# Designing a minibinder for an archaeal transglutaminase-like protein

A phenylalanine on a strand near the target's C-terminus offers a flat, nonpolar surface at a site otherwise rich in arginine and lysine. The target is an archaeal protein containing a transglutaminase-like domain, and the binder is a 73-residue minibinder. All structures and effects on binding here are a model's predictions, not measurements.

Target sequence: MKDAFSPANLGVMSKLTTPIKVQELIGSLSFNQGKRLSPVQVLEQRRADCLEAAVFAHAVFQFHGIDSFLIDLRAVHDEDHILCAYKSGSHLGAVAQSKFLHLRFRSPVYKTGRDLVMSYFEHYFNFFGELSLREFSVPIRLKKGGPWLSDPKETIKLEQYLDTVRHFKVDLPEKPLPKVSKERFWREILILPEGTRVGKEYRKEVRSREH

Starting design: MRRRERRRSRREELAALGEQMSRAELEREYRRANEALAARLADPDSSIYPDFSDPSTYTEEEILELIDYILSL

Folding the sequences together gives this model.
């Protein structure tokens, strides 16, 4: 840990003593659309996507001796997501970076990973209004003091590992669920997905409303 | 000889067993399966790994699914 981060960066990490402080920092980062970053690079460049932010949070929790692990969330017709879950006594909370406000922080009030994950279900919808969350992984850990702290190739290796790690299915009813309104979609999105199918549809809708 | 006999899936067998077991009994079976896996694999080197060691974060249904999964590895 100390060997991977500069003294200035260790100073920043030493102040991130609680999960909510970690969430405030990762929520302030610019979204990374470029090459994968290690936790050191996330802090130095002030950039991360959901995966890189979760890995960085895991590093900060390890620095403070807070028990944590990653959970991969898989969705249909939507982007996948990743959480950094943390333990507080017998309960779980999470930190996460997302383009959607309500796919971020969770207070430690969930007894199981499934309870924690299902707290996201109502806020996890695609542009078509479909509730899109379908699977979530077993806990994933990174070796304390490992090469993943500084080597971005380890972030790439983790991303590939998410395709193979065991997942559980979300238990869905047989009857179709109601769709979420477009008004709710626009209310909950914080960062427009430029250059994506969703971003293109949003820009079309905004232009049509202007006239 | 036994060509027409339909075998229960391991998942069906574990589900039947789970109906007869308390949470504590399920966690003990889980720990035994996980310990047997660790002895078979003997590969501690990966920097990225699934943590099967703590069943307290799983539901009983998830414990049964993982027992079946681990024993199939």
């Amino acid at each position: 840990m100390k060997d991977a981060f500069s003294p200035a960066n260790l100073g920043v990490m030493s102040k991130l003593t609680t999960p909510i402080k970690v969430q405030e920092l990762i929520g302030s980062l610019s979204f990374n659309q470029g090459k994968r970053l290690s936790p050191v690079q996330v802090l130095e460049q002030r950039r991360a996507d959901c995966l890189e932010a979760a890995v960085f949070a895991h590093a900060v929790f390890q620095f403070h001796g807070i028990d944590s692990f990653l959970i991969d969330l898989r969705a249909v017709h939507d982007e996948d997501h990743i959480l950094c879950a943390y333990k507080s006594g017998s309960h779980l909370g999470a930190v996460a970076q997302s383009k959607f406000l309500h796919l971020r922080f969770r207070s430690p009030v969930y007894k199981t990973g499934r309870d924690l994950v299902m707290s996201y279900f109502e806020h996890y919808f695609n542009f078509f209004g479909e509730l899109s969350l379908r699977e979530f992984s077993v806990p994933i850990r990174l070796k304390k003091g490992g090469p993943w702290l500084s080597d971005p190739k380890e972030t790439i290796k983790l991303e590939q590992y998410l395709d193979t790690v065991r997942h559980f299915k979300v238990d869905l009813p047989e009857k179709p669920l109601p769709k979420v309104s477009k008004e709710r979609f626009w209310r909950e999105i914080l960062i427009l997905p430029e250059g994506t199918r969703v971003g293109k549809e949003y820009r079309k809708e905004v232009r049509s409303r202007e006239h | 000889m036994r060509r027409r006999e339909r075998r229960r899936s391991r998942r069906e067998e574990l589900a039947a067993l789970g109906e007869q077991m308390s949470r504590a009994e399920l966690e003990r079976e889980y720990r035994r399966a996980n310990e047997a896996l660790a002895a078979r694999l003997a590969d501690p080197d990966s920097s990225i790994y699934p943590d099967f060691s703590d069943p307290s974060t799983y539901t009983e249904e998830e414990i049964l699914e993982l027992i079946d999964y681990i024993l199939s590895l």

That phenylalanine is F168, and the binder's third helix lies against it, reaching the target's R114 and R166. A short binder strand and its flanking loops run along target residues 138 to 143.

## The loop beside R114

The first variant is T59K. The binder's T59, in the loop before the third helix, rests against the target's R114. In summary, T59K is a predicted setback. The lysine keeps that contact, touches T112 and forms a salt bridge with D115. Placing a positive charge beside R114 may cost more than the new pair returns.

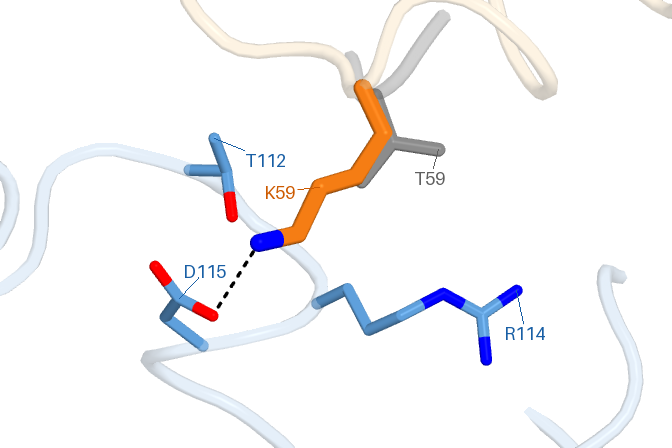
T59K near the target's T112, R114 and D115, with the old side chain gray, the new one orange and target residues blue. The close-ups each come from a single predicted structure, whose polar contacts are dashed; a bond that most other predictions lack is treated as absent in the text.

## The short strand and the contacts with R166

I48D changes a binder strand residue that nestles among the target's L142, K157, L158 and Y161. In this binder, the replacement is predicted to reduce binding sharply. The model finds no reliable placement for the variant, probably because a short, charged side chain suits this largely nonpolar patch poorly.

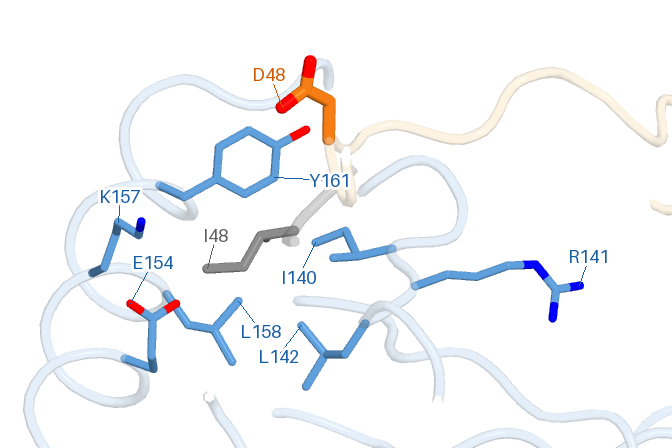
I48D laid onto the earlier design's pose, near the target's L142, K157, L158 and Y161.

E65A removes a third-helix glutamate that forms a salt bridge with the target's R166. This variant is expected to be a worse binder than the best design so far, still the starting one. Alanine only grazes R166 and F168, and the lost charge pair is the likely cause.

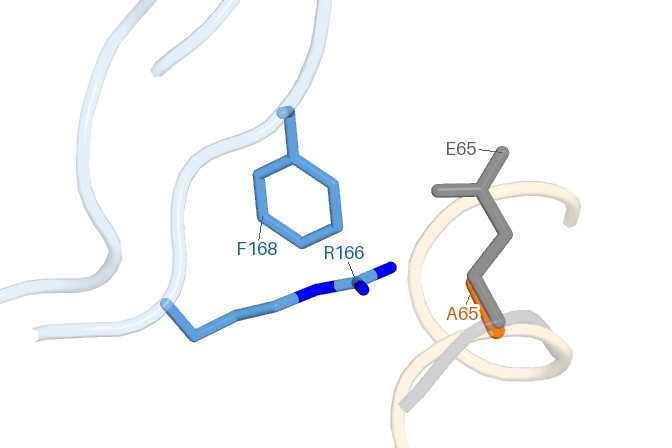
E65A beside the target's R166 and F168.

R11L replaces a first-helix arginine that sits near the like charge of the target's R166. The modelled interaction with the target is essentially preserved. Leucine makes no lasting contact, so any repulsion it relieves is presumably small. R11 stays.

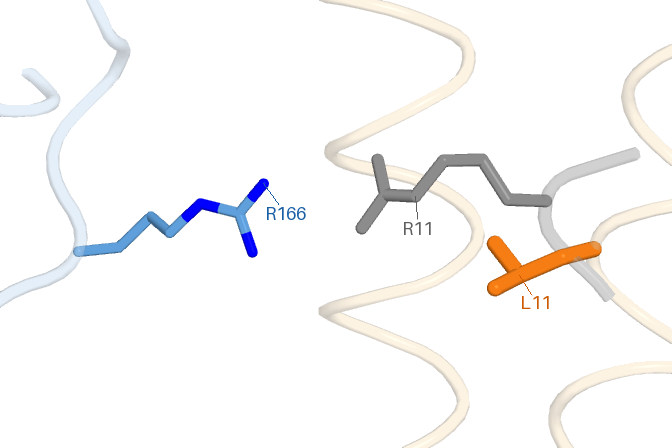
R11L near the target's R166.

I48W returns to the isoleucine lying against the target's L142, K157, L158 and Y161. The replacement leaves the predicted stability of the complex about unchanged. Tryptophan keeps these neighbors and reaches E154, while the binder's D43 and S46 gain backbone hydrogen bonds to K143. Read alongside I48D, this suggests that nonpolar character matters more here than exact size. I48 is retained.

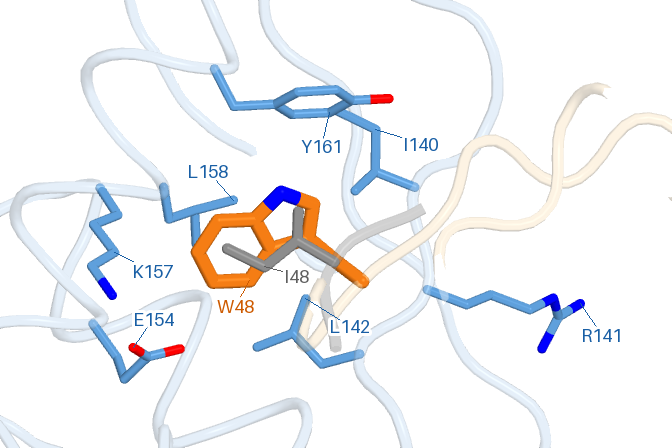
I48W among the target's L142, E154, K157, L158 and Y161.

## Around F168

E62Y alters a third-helix glutamate that lies against the target's F168 and R114 and forms a salt bridge with the arginine. The prediction for E62Y is a major setback. No dependable pose emerges. Tyrosine cannot supply the negative charge, and its ring may also be too bulky.

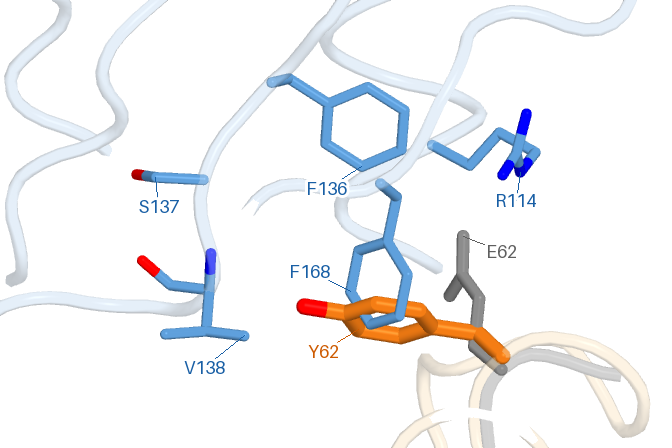
E62Y laid onto the earlier design's pose, near the target's R114, F136 and F168.

S47E/Y58W/E62V changes E62 again, together with two loop residues. The binder's S47 hydrogen-bonds to the target's E154 and, backbone to backbone, to K143, while Y58 rests on P139 and F168. Together the replacements greatly reduce predicted binding, and the binder's position becomes uncertain. Losing the partner for R114 is a plausible cause, but so is a glutamate near E154 or a larger ring at 58, and this variant cannot separate them.

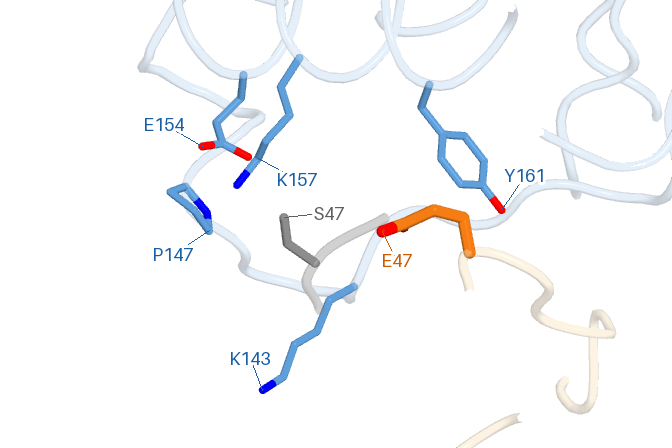
S47E laid onto the earlier design's pose, near the target's K143, P147 and E154.

Y58F removes just the hydroxyl from the binder ring that covers the target's P139 and F168. The variant is predicted to bind better and becomes the best design so far. Phenylalanine keeps the same partners. A hydroxyl is costly to shield from water unless it finds a hydrogen bond, which may explain the preference.

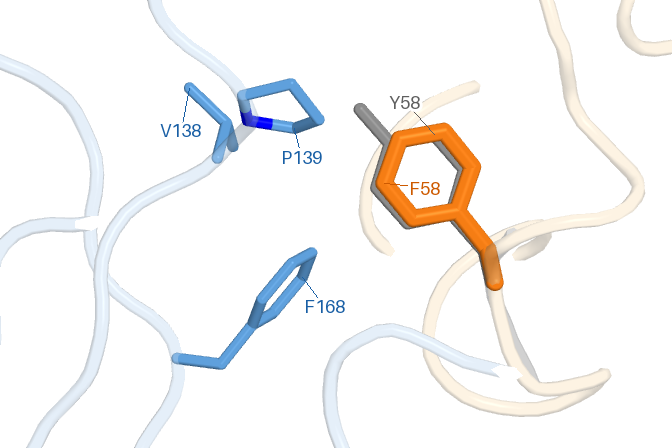
Y58F against the target's V138, P139 and F168.

E62I, made with F58 in place, puts a branched hydrocarbon where glutamate meets the target's R114 and F168. The computed interaction is severely weakened, with no trustworthy pose. Isoleucine is much smaller than tyrosine, so the missing charge is a better shared explanation than bulk.

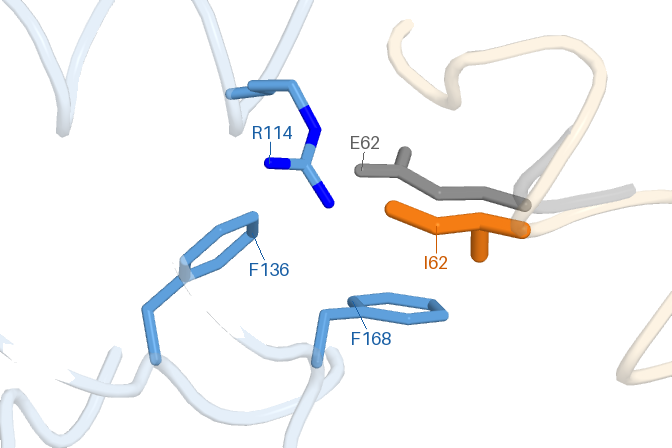
E62I laid onto the earlier design's pose, near the target's R114, F136 and F168.

## Along the target's P139 to K143, and the second helix

D51M replaces a binder loop aspartate that touches the target's P139 and R141, making a backbone hydrogen bond with the first and a salt bridge with the second. It is predicted to destabilize the complex greatly. The model cannot settle on a pose. Methionine offers R141 no countercharge and may also change the shape of the loop.

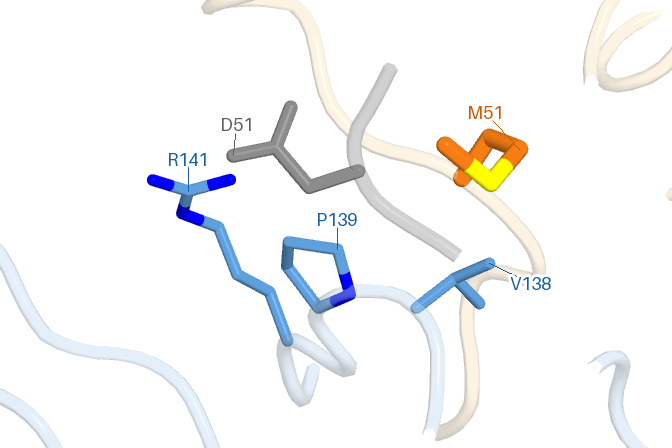
D51M near the target's V138, P139 and R141.

N34V lies in the binder's second helix, where the asparagine has no consistent contact with the target. The predicted result is an improvement, and V34 joins F58 in the best design so far. Valine makes no lasting contact either, so the interface does not explain the gain. An effect on the binder's own fold is possible.

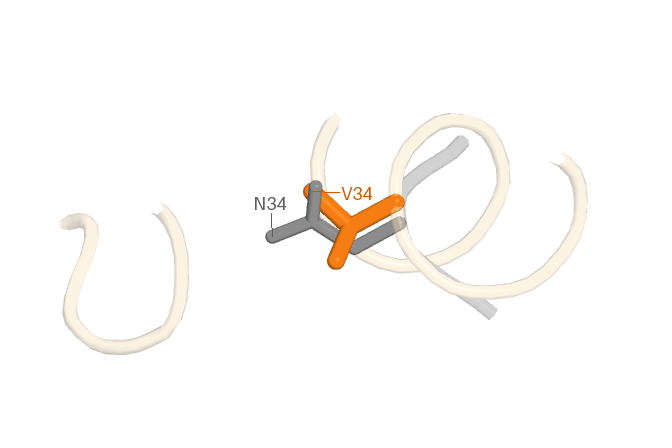
N34V, with no target residue close enough to be drawn.

S47V takes on its own the binder serine that bonds to the target's E154 and the K143 backbone. In this binder, it does little to alter expected binding. Valine keeps the backbone bond and trades the E154 bond for contact with P147 and W148, apparently an even exchange. S47 stays.

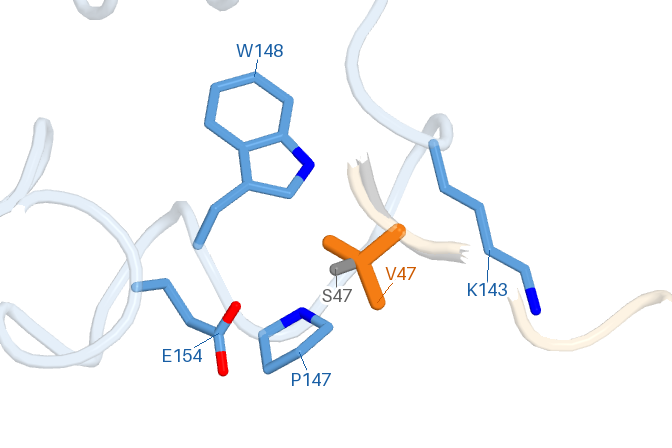
S47V near the target's K143, P147, W148 and E154.

## The L92 patch and the third helix

In D45E/T57I/L71N, the binder's D45 only brushes the target's K143, and its L71 has no regular target contact. T57 leans on the target's L92 and shares a backbone hydrogen bond with G113. This variant is modelled as a better binder than the best design so far, and all three replacements are carried forward. I57 keeps the threonine's contacts and adds the target's F69, while E45 and N71 make no persistent contact. Fuller nonpolar packing at 57 is a reasonable explanation, though no replacement is tested alone.

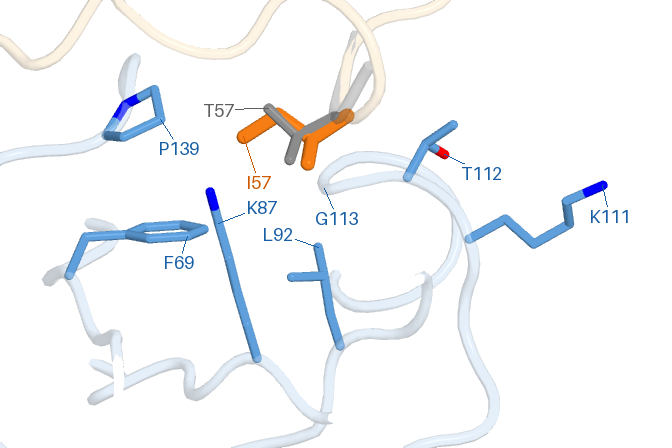
T57I near the target's F69, L92 and G113.

R6Y/I57F/E62D changes the binder's R6, which has no stable target contact, I57 on the target's F69, L92 and G113, and E62 on R114 and F168. The predicted interaction is weakened. Y6 also stays clear of the target. F57 keeps the earlier contacts and extends to the target's I71 and P139, and the binder's T59 now touches T112. D62 retains the salt bridge and the F168 contact. Additional contacts evidently need not help: the ring may crowd its patch, or the shorter acid may fit less well, but the effects cannot be separated.

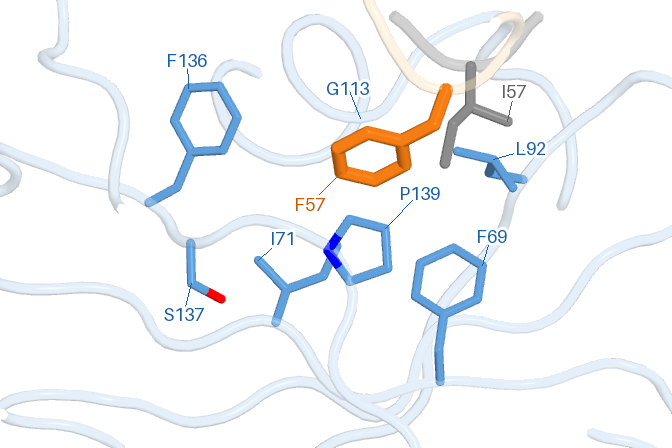
I57F among the target's F69, I71, L92, G113 and P139.

L66Y enlarges a third-helix leucine that sits against the target's F168. The replacement strongly destabilizes the modelled complex. Tyrosine touches V138 instead of F168, and the binder's F52 loses its own contact with V138. The larger ring seems to disrupt the packing of both residues.

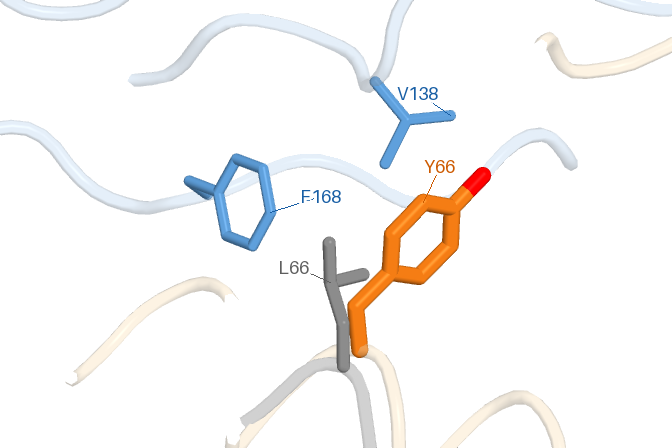
L66Y near the target's V138 and F168.

## What the target asks of a binder

The best design overall is N34V/D45E/T57I/Y58F/L71N. It is predicted to bind far better than the starting design, with a confidently modelled interface.

Final design: MRRRERRRSRREELAALGEQMSRAELEREYRRAVEALAARLADPESSIYPDFSDPSIFTEEEILELIDYINSL

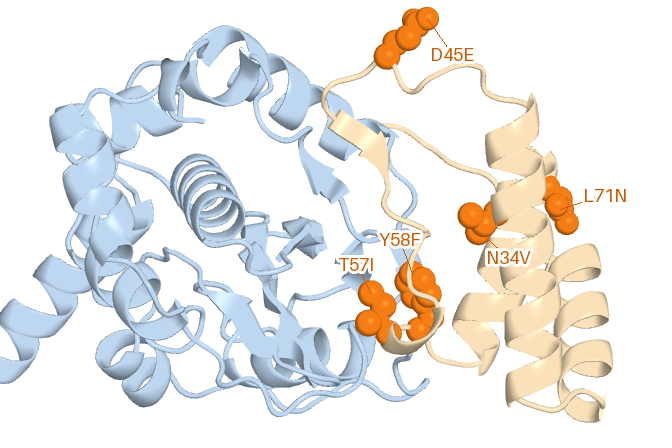
The final complex, with the target pale blue, the binder pale orange and side chains that differ from the start as orange spheres.

The predictions favor nonpolar side chains of suitable size on the target's nonpolar patches: phenylalanine at binder position 58 and leucine at 66 against F168, and isoleucine or tryptophan at 48 against L142, L158 and Y161. Isoleucine at 57, on F69 and L92, has support only as part of a combination. Valine at 34 is favored for reasons the contacts do not reveal.

They also favor acids facing the target's arginines, above all E62 at R114 and D51 at R141. E65 is preferred to alanine, although its salt bridge with R166 is not a steady feature of the final model. Backbone hydrogen bonds from binder positions 47, 49, 51 and 57 persist in that model, and 47 accepts serine or valine.

The predictions argue against aspartate at 48, lysine at 59, tyrosine at 66, and giving up the negative charge at 51 or 62.